Tuning a minibinder against a flatworm ADF-H domain

The target is an ADF-H domain-containing protein from the flatworm Macrostomum lignano, a member of a fold family known for interacting with actin.

Target sequence: PICLQASGVKVQQEVLDTFQEIKTNHCYRYLLFGFVNNDKEIGVLKKAPADATYNEFIEDLKDSVNRKVGCYAVYDLVFEFEESKQKRSRLVFVSWGPDGIPIRQKMLIASSKVELKNKLQGIFKELQASGIDEASEECMLELCRQGDRGAN

The starting binder is a helical miniprotein of 93 residues: GKRERLRRHFDELARRARRFEKNPTEANYRAFEAAKNALIIFIIEEDMSREDVLEEVRRRPGELGEFSPMRLILIAEKPAEEKERLKREIEAQ

The site takes in a target helix bearing I103, K106, M107, A110 and K113, a strand containing Q128, and a nearby stretch with D133, E134, C139 and E142. All structures and effects described here are computed by a structure prediction model, and none is measured. Each variant is built on the best design so far, the parent, and compared with it. Substitutions are always in the binder.

1. In the computational screen, E66→K is predicted to weaken binding. E66 sits in a binder loop, where it forms a salt bridge with target K113, hydrogen bonds to S95 and rests against A110 and Q128. Lysine keeps only the A110 contact. Trading an attraction to K113 for a like charge probably costs more than a new salt bridge elsewhere, from binder K36 to target D99, can repay. The parent stays.

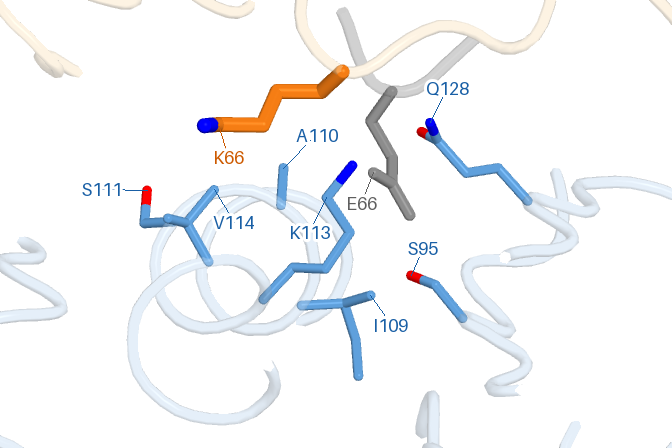
E66→K near target S95, A110, K113 and Q128, with the old side chain in gray, the new one in orange and target residues in blue. Here and below, any dashes link polar atoms that lie close in one sampled model; some don't hold up in repeat predictions, and the text doesn't count them.

2. The R30→F variant reduces predicted binding relative to the parent. Both side chains reach from the binder's second helix to target I103. An aromatic ring might seem a natural partner for isoleucine, but it gains no further contact, and the contacts alone don't explain the decline. R30 is kept.

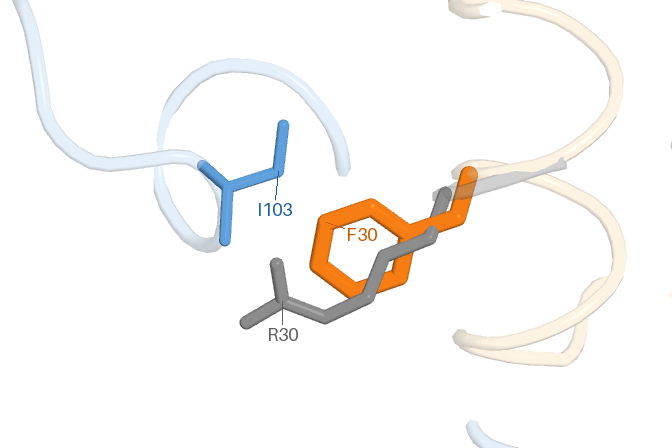
R30→F beside target I103.

3. Together, E33→L and F67→R hurt predicted binding badly, and the model can no longer place the binder reliably. Leucine cannot make the salt bridge that E33, in the second helix, forms with target K106. Arginine adds positive charge to the loop, where F67 only grazed target Q128. Either could be responsible, and both are dropped.

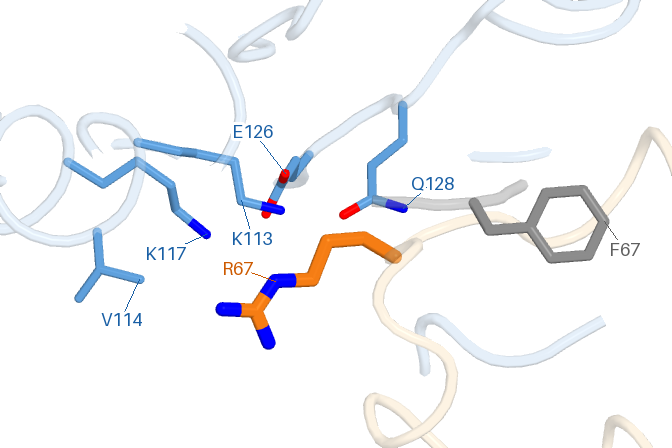
F67→R laid onto the parent's pose, near target K113, K117, E126 and Q128.

4. With F20→L, T25→E, F67→E and E81→D, the binder is predicted to engage the target far less strongly than the parent does. Again there is no trustworthy pose. F20, in the first helix, covers target M107, A110 and S111, so shrinking it is a plausible cause. But the variant also puts charges where T25 skims target M107 and F67 skims Q128, and blame can't be assigned. E81 has no lasting target contact. None of the four is kept.

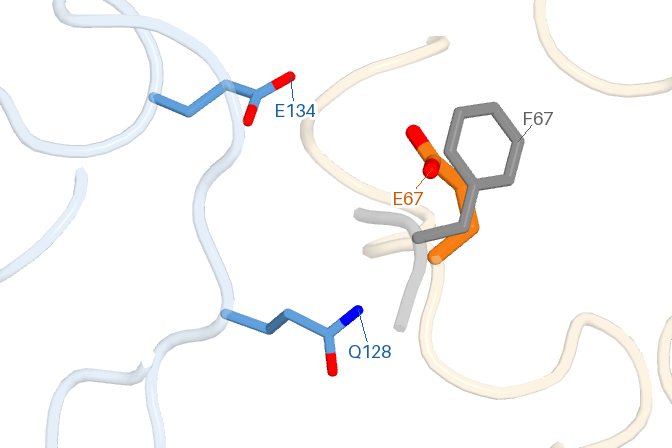
F67→E with target Q128 and E134.

5. The combination of E21→D, E26→D, Y29→F and L74→I is predicted to weaken binding. In the second helix, E26 lies against target I103 and M107, while the shorter aspartate only brushes M107. F29 preserves the tyrosine's contacts with target I103, K106 and M107. In the fourth helix, I74 settles against target D133, and position 21 stays clear of the interface. The lost reach at 26 is a reasonable suspect, though it isn't isolated. The parent stands.

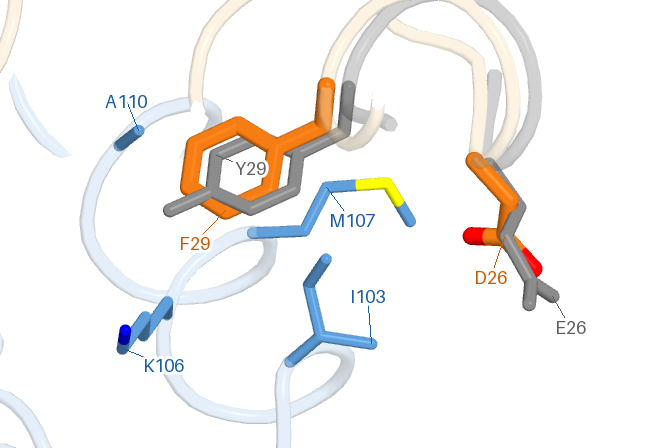
Y29→F and E26→D beside target I103, K106, M107 and A110.

6. Making N23→D and E66→F improves predicted binding. Position 23 has no stable contact before or after. F66 gives up glutamate's salt bridge and hydrogen bond but spreads across target S95, G97, I109, A110, K113 and Q128. Elsewhere, binder M70 meets target C139, and binder R71 loses its hydrogen bond to target S130. Burying a nonpolar side chain at 66 may be worth more than an exposed ion pair, although D23 could contribute indirectly. This becomes the parent, with both substitutions.

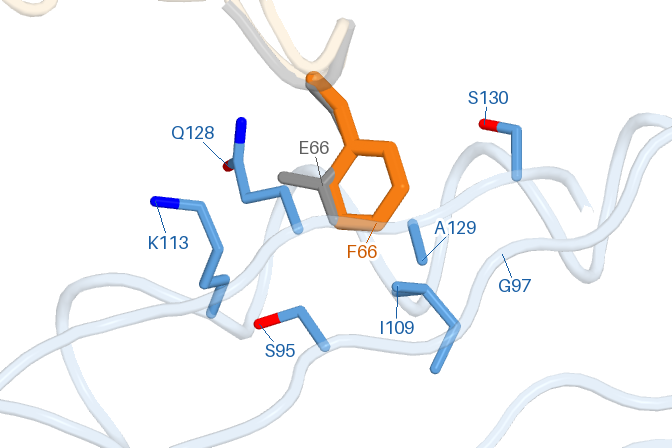
E66→F among target S95, G97, I109, K113 and Q128.

7. The pair R50→Q and F66→D hurts binding in the model. Aspartate touches target A110 and hydrogen bonds to Q128, but it loses the ring's broad coverage and forms no salt bridge with K113. In the third helix, glutamine gives up R50's faint contact with target E142. The smaller buried surface at 66 seems the likelier cause, and both substitutions are discarded.

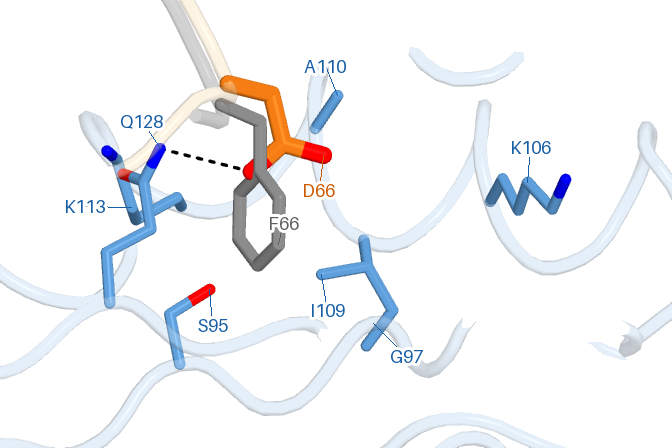
F66→D with target S95, I109, A110, K113 and Q128.

8. Carrying S68→H and K78→N, the binder engages the target much less strongly than the parent, as modelled. Two loop interactions disappear: the hydrogen bond from S68 to the backbone of target Q128, and the salt bridge from K78 to target D133. The bulkier histidine leans on target E126 and Q128, while asparagine finds no partner. The pose shifts, and binder F66 comes away from target S95, G97 and I109. These polar links may help hold the binder in register, so S68 and K78 remain.

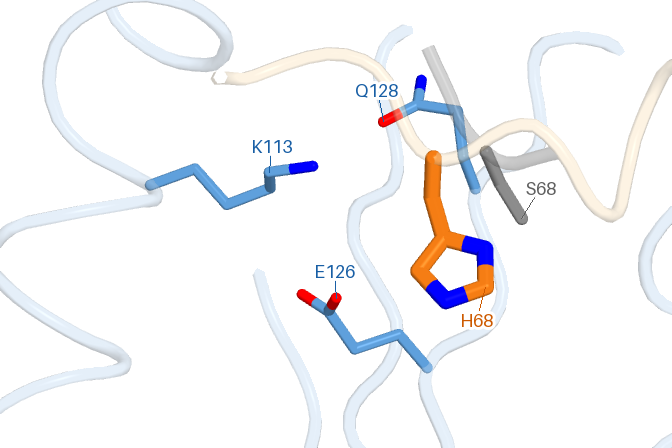
S68→H near target K113, E126 and Q128, with the parent laid onto the variant's pose.

9. Y29→K with M70→L is predicted to weaken binding severely, leaving no dependable docked arrangement. Y29 lay across target I103, K106 and M107, and a lysine there would bring positive charge to a greasy patch beside K106. Branched leucine may also fit poorly where M70, in the fourth helix, reached target C139. The two effects can't be separated, and the parent is retained.

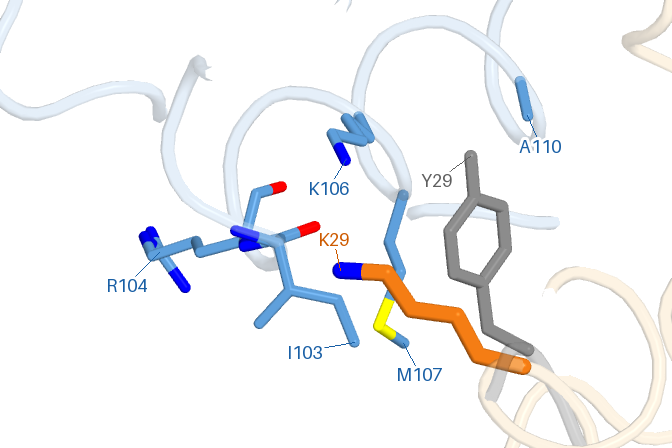
Y29→K laid onto the parent's pose, beside target I103, K106 and M107.

10. The variant with E26→Y and R50→G sharply reduces predicted binding. Despite its size, tyrosine only grazes target M107 and loses E26's contact with I103. Glycine removes the light touch on target E142 and may loosen the binder's third helix. The salt bridge from binder E33 to target K106 also vanishes, and binder F66 swaps its packing against target Q128 for a backbone hydrogen bond. Neither substitution goes forward.

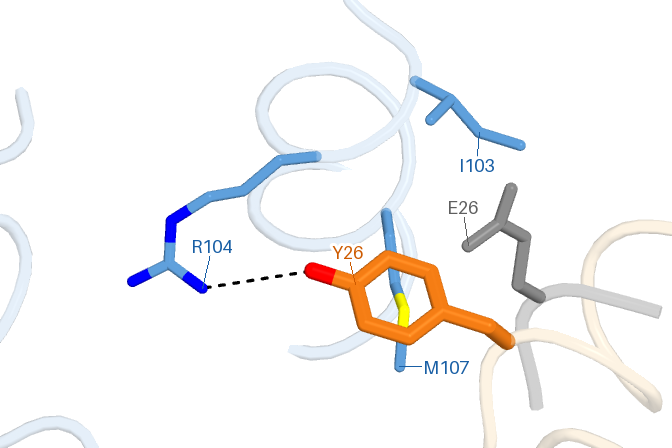
E26→Y near target I103, R104 and M107.

11. The set Y29→F, I40→E, P61→K and F66→L helps predicted binding. F29 covers the same target residues as tyrosine, and positions 40 and 61 stay off the interface. L66 packs less widely than phenylalanine, keeping target A110, but its backbone hydrogen bonds to target Q128. The backbone of binder G65 now bonds to target K113, and binder R71 regains target S130. A smaller hydrophobe may let the loop sit closer, though no single substitution can take the credit. All four enter the new parent.

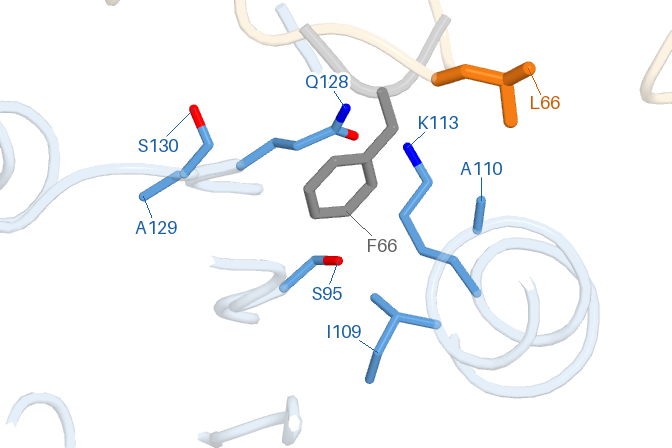
F66→L among target I109, A110, K113 and Q128.

12. With F29→M, the binder is expected to engage the target about as strongly as the parent. Methionine covers the same I103, K106 and M107 on the target, which suggests that a long nonpolar chain can stand in for the ring. Elsewhere, binder K36 gains a salt bridge to target D99, while binder R50 loses one that the parent makes with target E142. F29 stays.

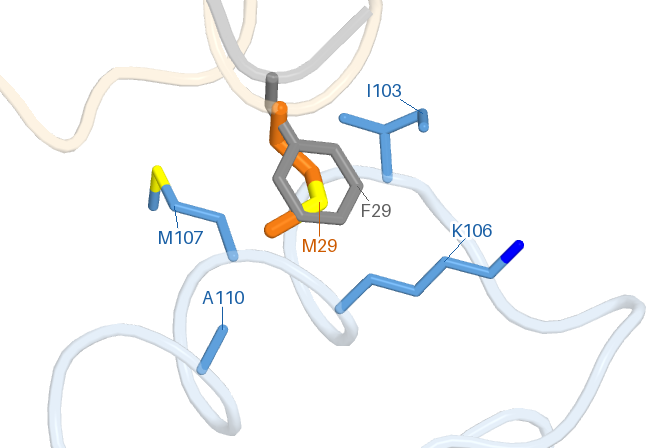
F29→M against target I103, K106, M107 and A110.

13. R71→K is predicted to leave binding essentially unchanged. From the fourth helix, arginine forms salt bridges with target D99 and E134 and hydrogen bonds to S130. Lysine keeps the D99 bridge and still lies against E134. Positive charge near these acids appears to matter more than arginine's extra bonds. With no clear gain, R71 is kept.

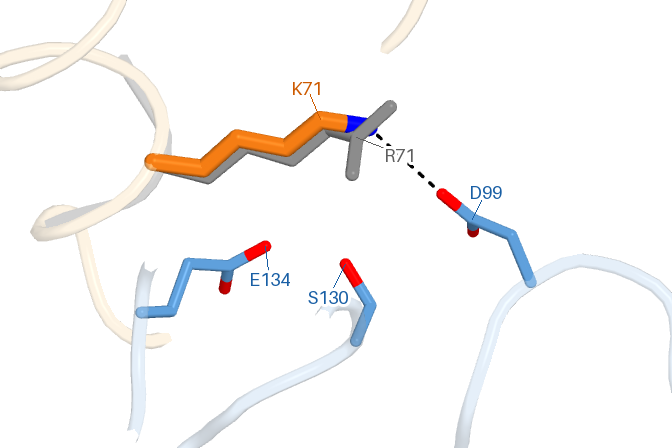
R71→K with target D99, S130 and E134.

14. The T25→I variant does essentially nothing to predicted binding. Both threonine and isoleucine just skim target M107 from a binder loop. Extra hydrophobicity presumably earns little when the side chain is too peripheral to be buried. The parent is unchanged.

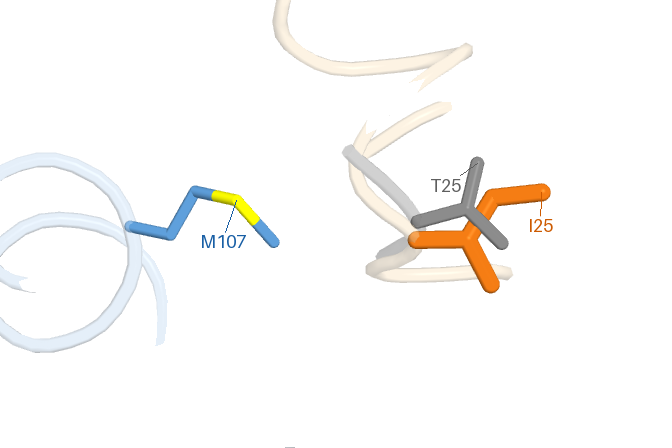
T25→I near target M107.

15. The F67→I change helps binding in the model. Phenylalanine made only glancing contact with target Q128, whereas the backbone of I67 hydrogen bonds to it. Binder M70 also gains contact with target E134. Since the new bond uses the main chain, the β-branched isoleucine probably acts by shaping the loop. This substitution was made alone, so it earns the credit and joins the parent.

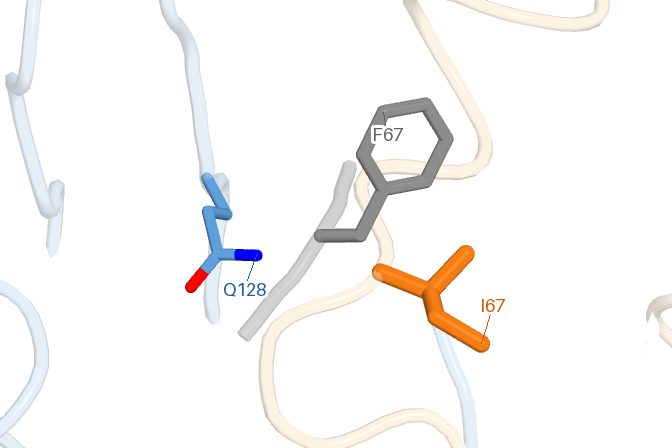
F67→I beside target Q128.

16. With D23→S, P24→E, E33→M and I67→M, the binder is predicted to engage the target less strongly than the parent. M33 loses the salt bridge to target K106, and M67 loses the backbone bond to target Q128. Position 23 remains out of contact, and E24, like the proline, only brushes the target around A6 and S111. Binder F20, R50 and M70 each shed a contact too. The two lost polar links are plausible causes, and the variant is set aside.

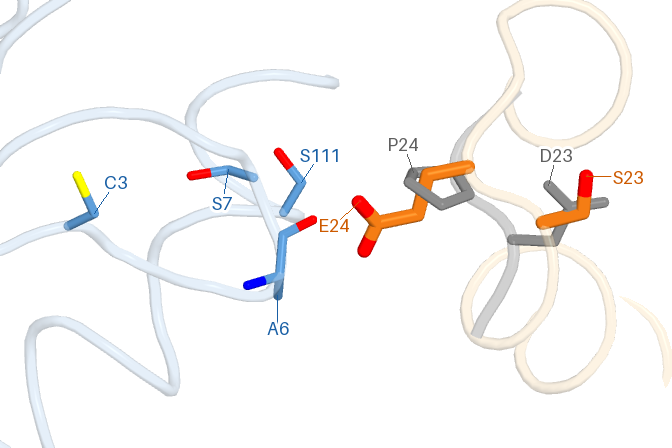
P24→E and D23→S near target C3, A6, S7 and S111.

The best design is variant 15, which carries N23→D, Y29→F, I40→E, P61→K, E66→L and F67→I. It has a confidently modelled interface and is predicted to bind far better than the start.

Final sequence: GKRERLRRHFDELARRARRFEKDPTEANFRAFEAAKNALEIFIIEEDMSREDVLEEVRRRKGELGLISPMRLILIAEKPAEEKERLKREIEAQ

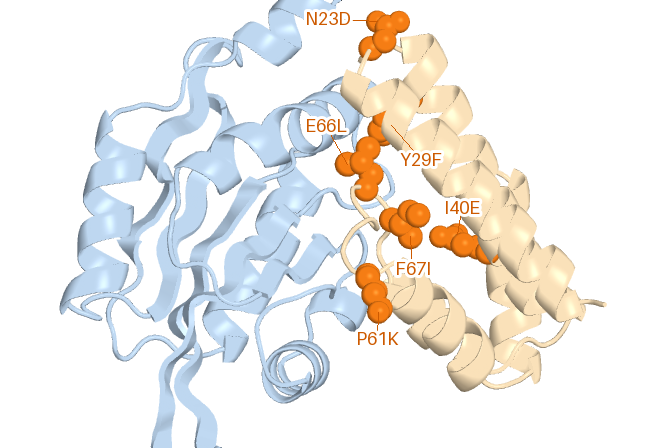
The final complex, with the target in pale blue, the binder in pale orange and side chains that differ from the start as orange spheres.

So what does this target want? On its helix, the predictions favor nonpolar cover over I103, M107 and A110, supplied by binder F20 and by phenylalanine or methionine at 29. Around them, they favor the long side chains of binder E26 and R30 against target I103, and E33 paired with target K106.

Along the target strand, they favor a binder loop that hydrogen bonds to Q128, with a hydrophobe at 66, isoleucine at 67 and a small serine at 68. Beyond it, binder M70 and L74 pack around target E134 and C139, while positive side chains meet the target's acids: arginine or lysine at 71 for D99, K78 for D133 and R50 for E142.

The predictions argue most directly against lysine at 66 and phenylalanine at 30, each tested alone. Charge at 29 or 67, a smaller residue at 20, histidine at 68, and replacing E26 or E33 also look best avoided, though that evidence comes from variants with several substitutions at once.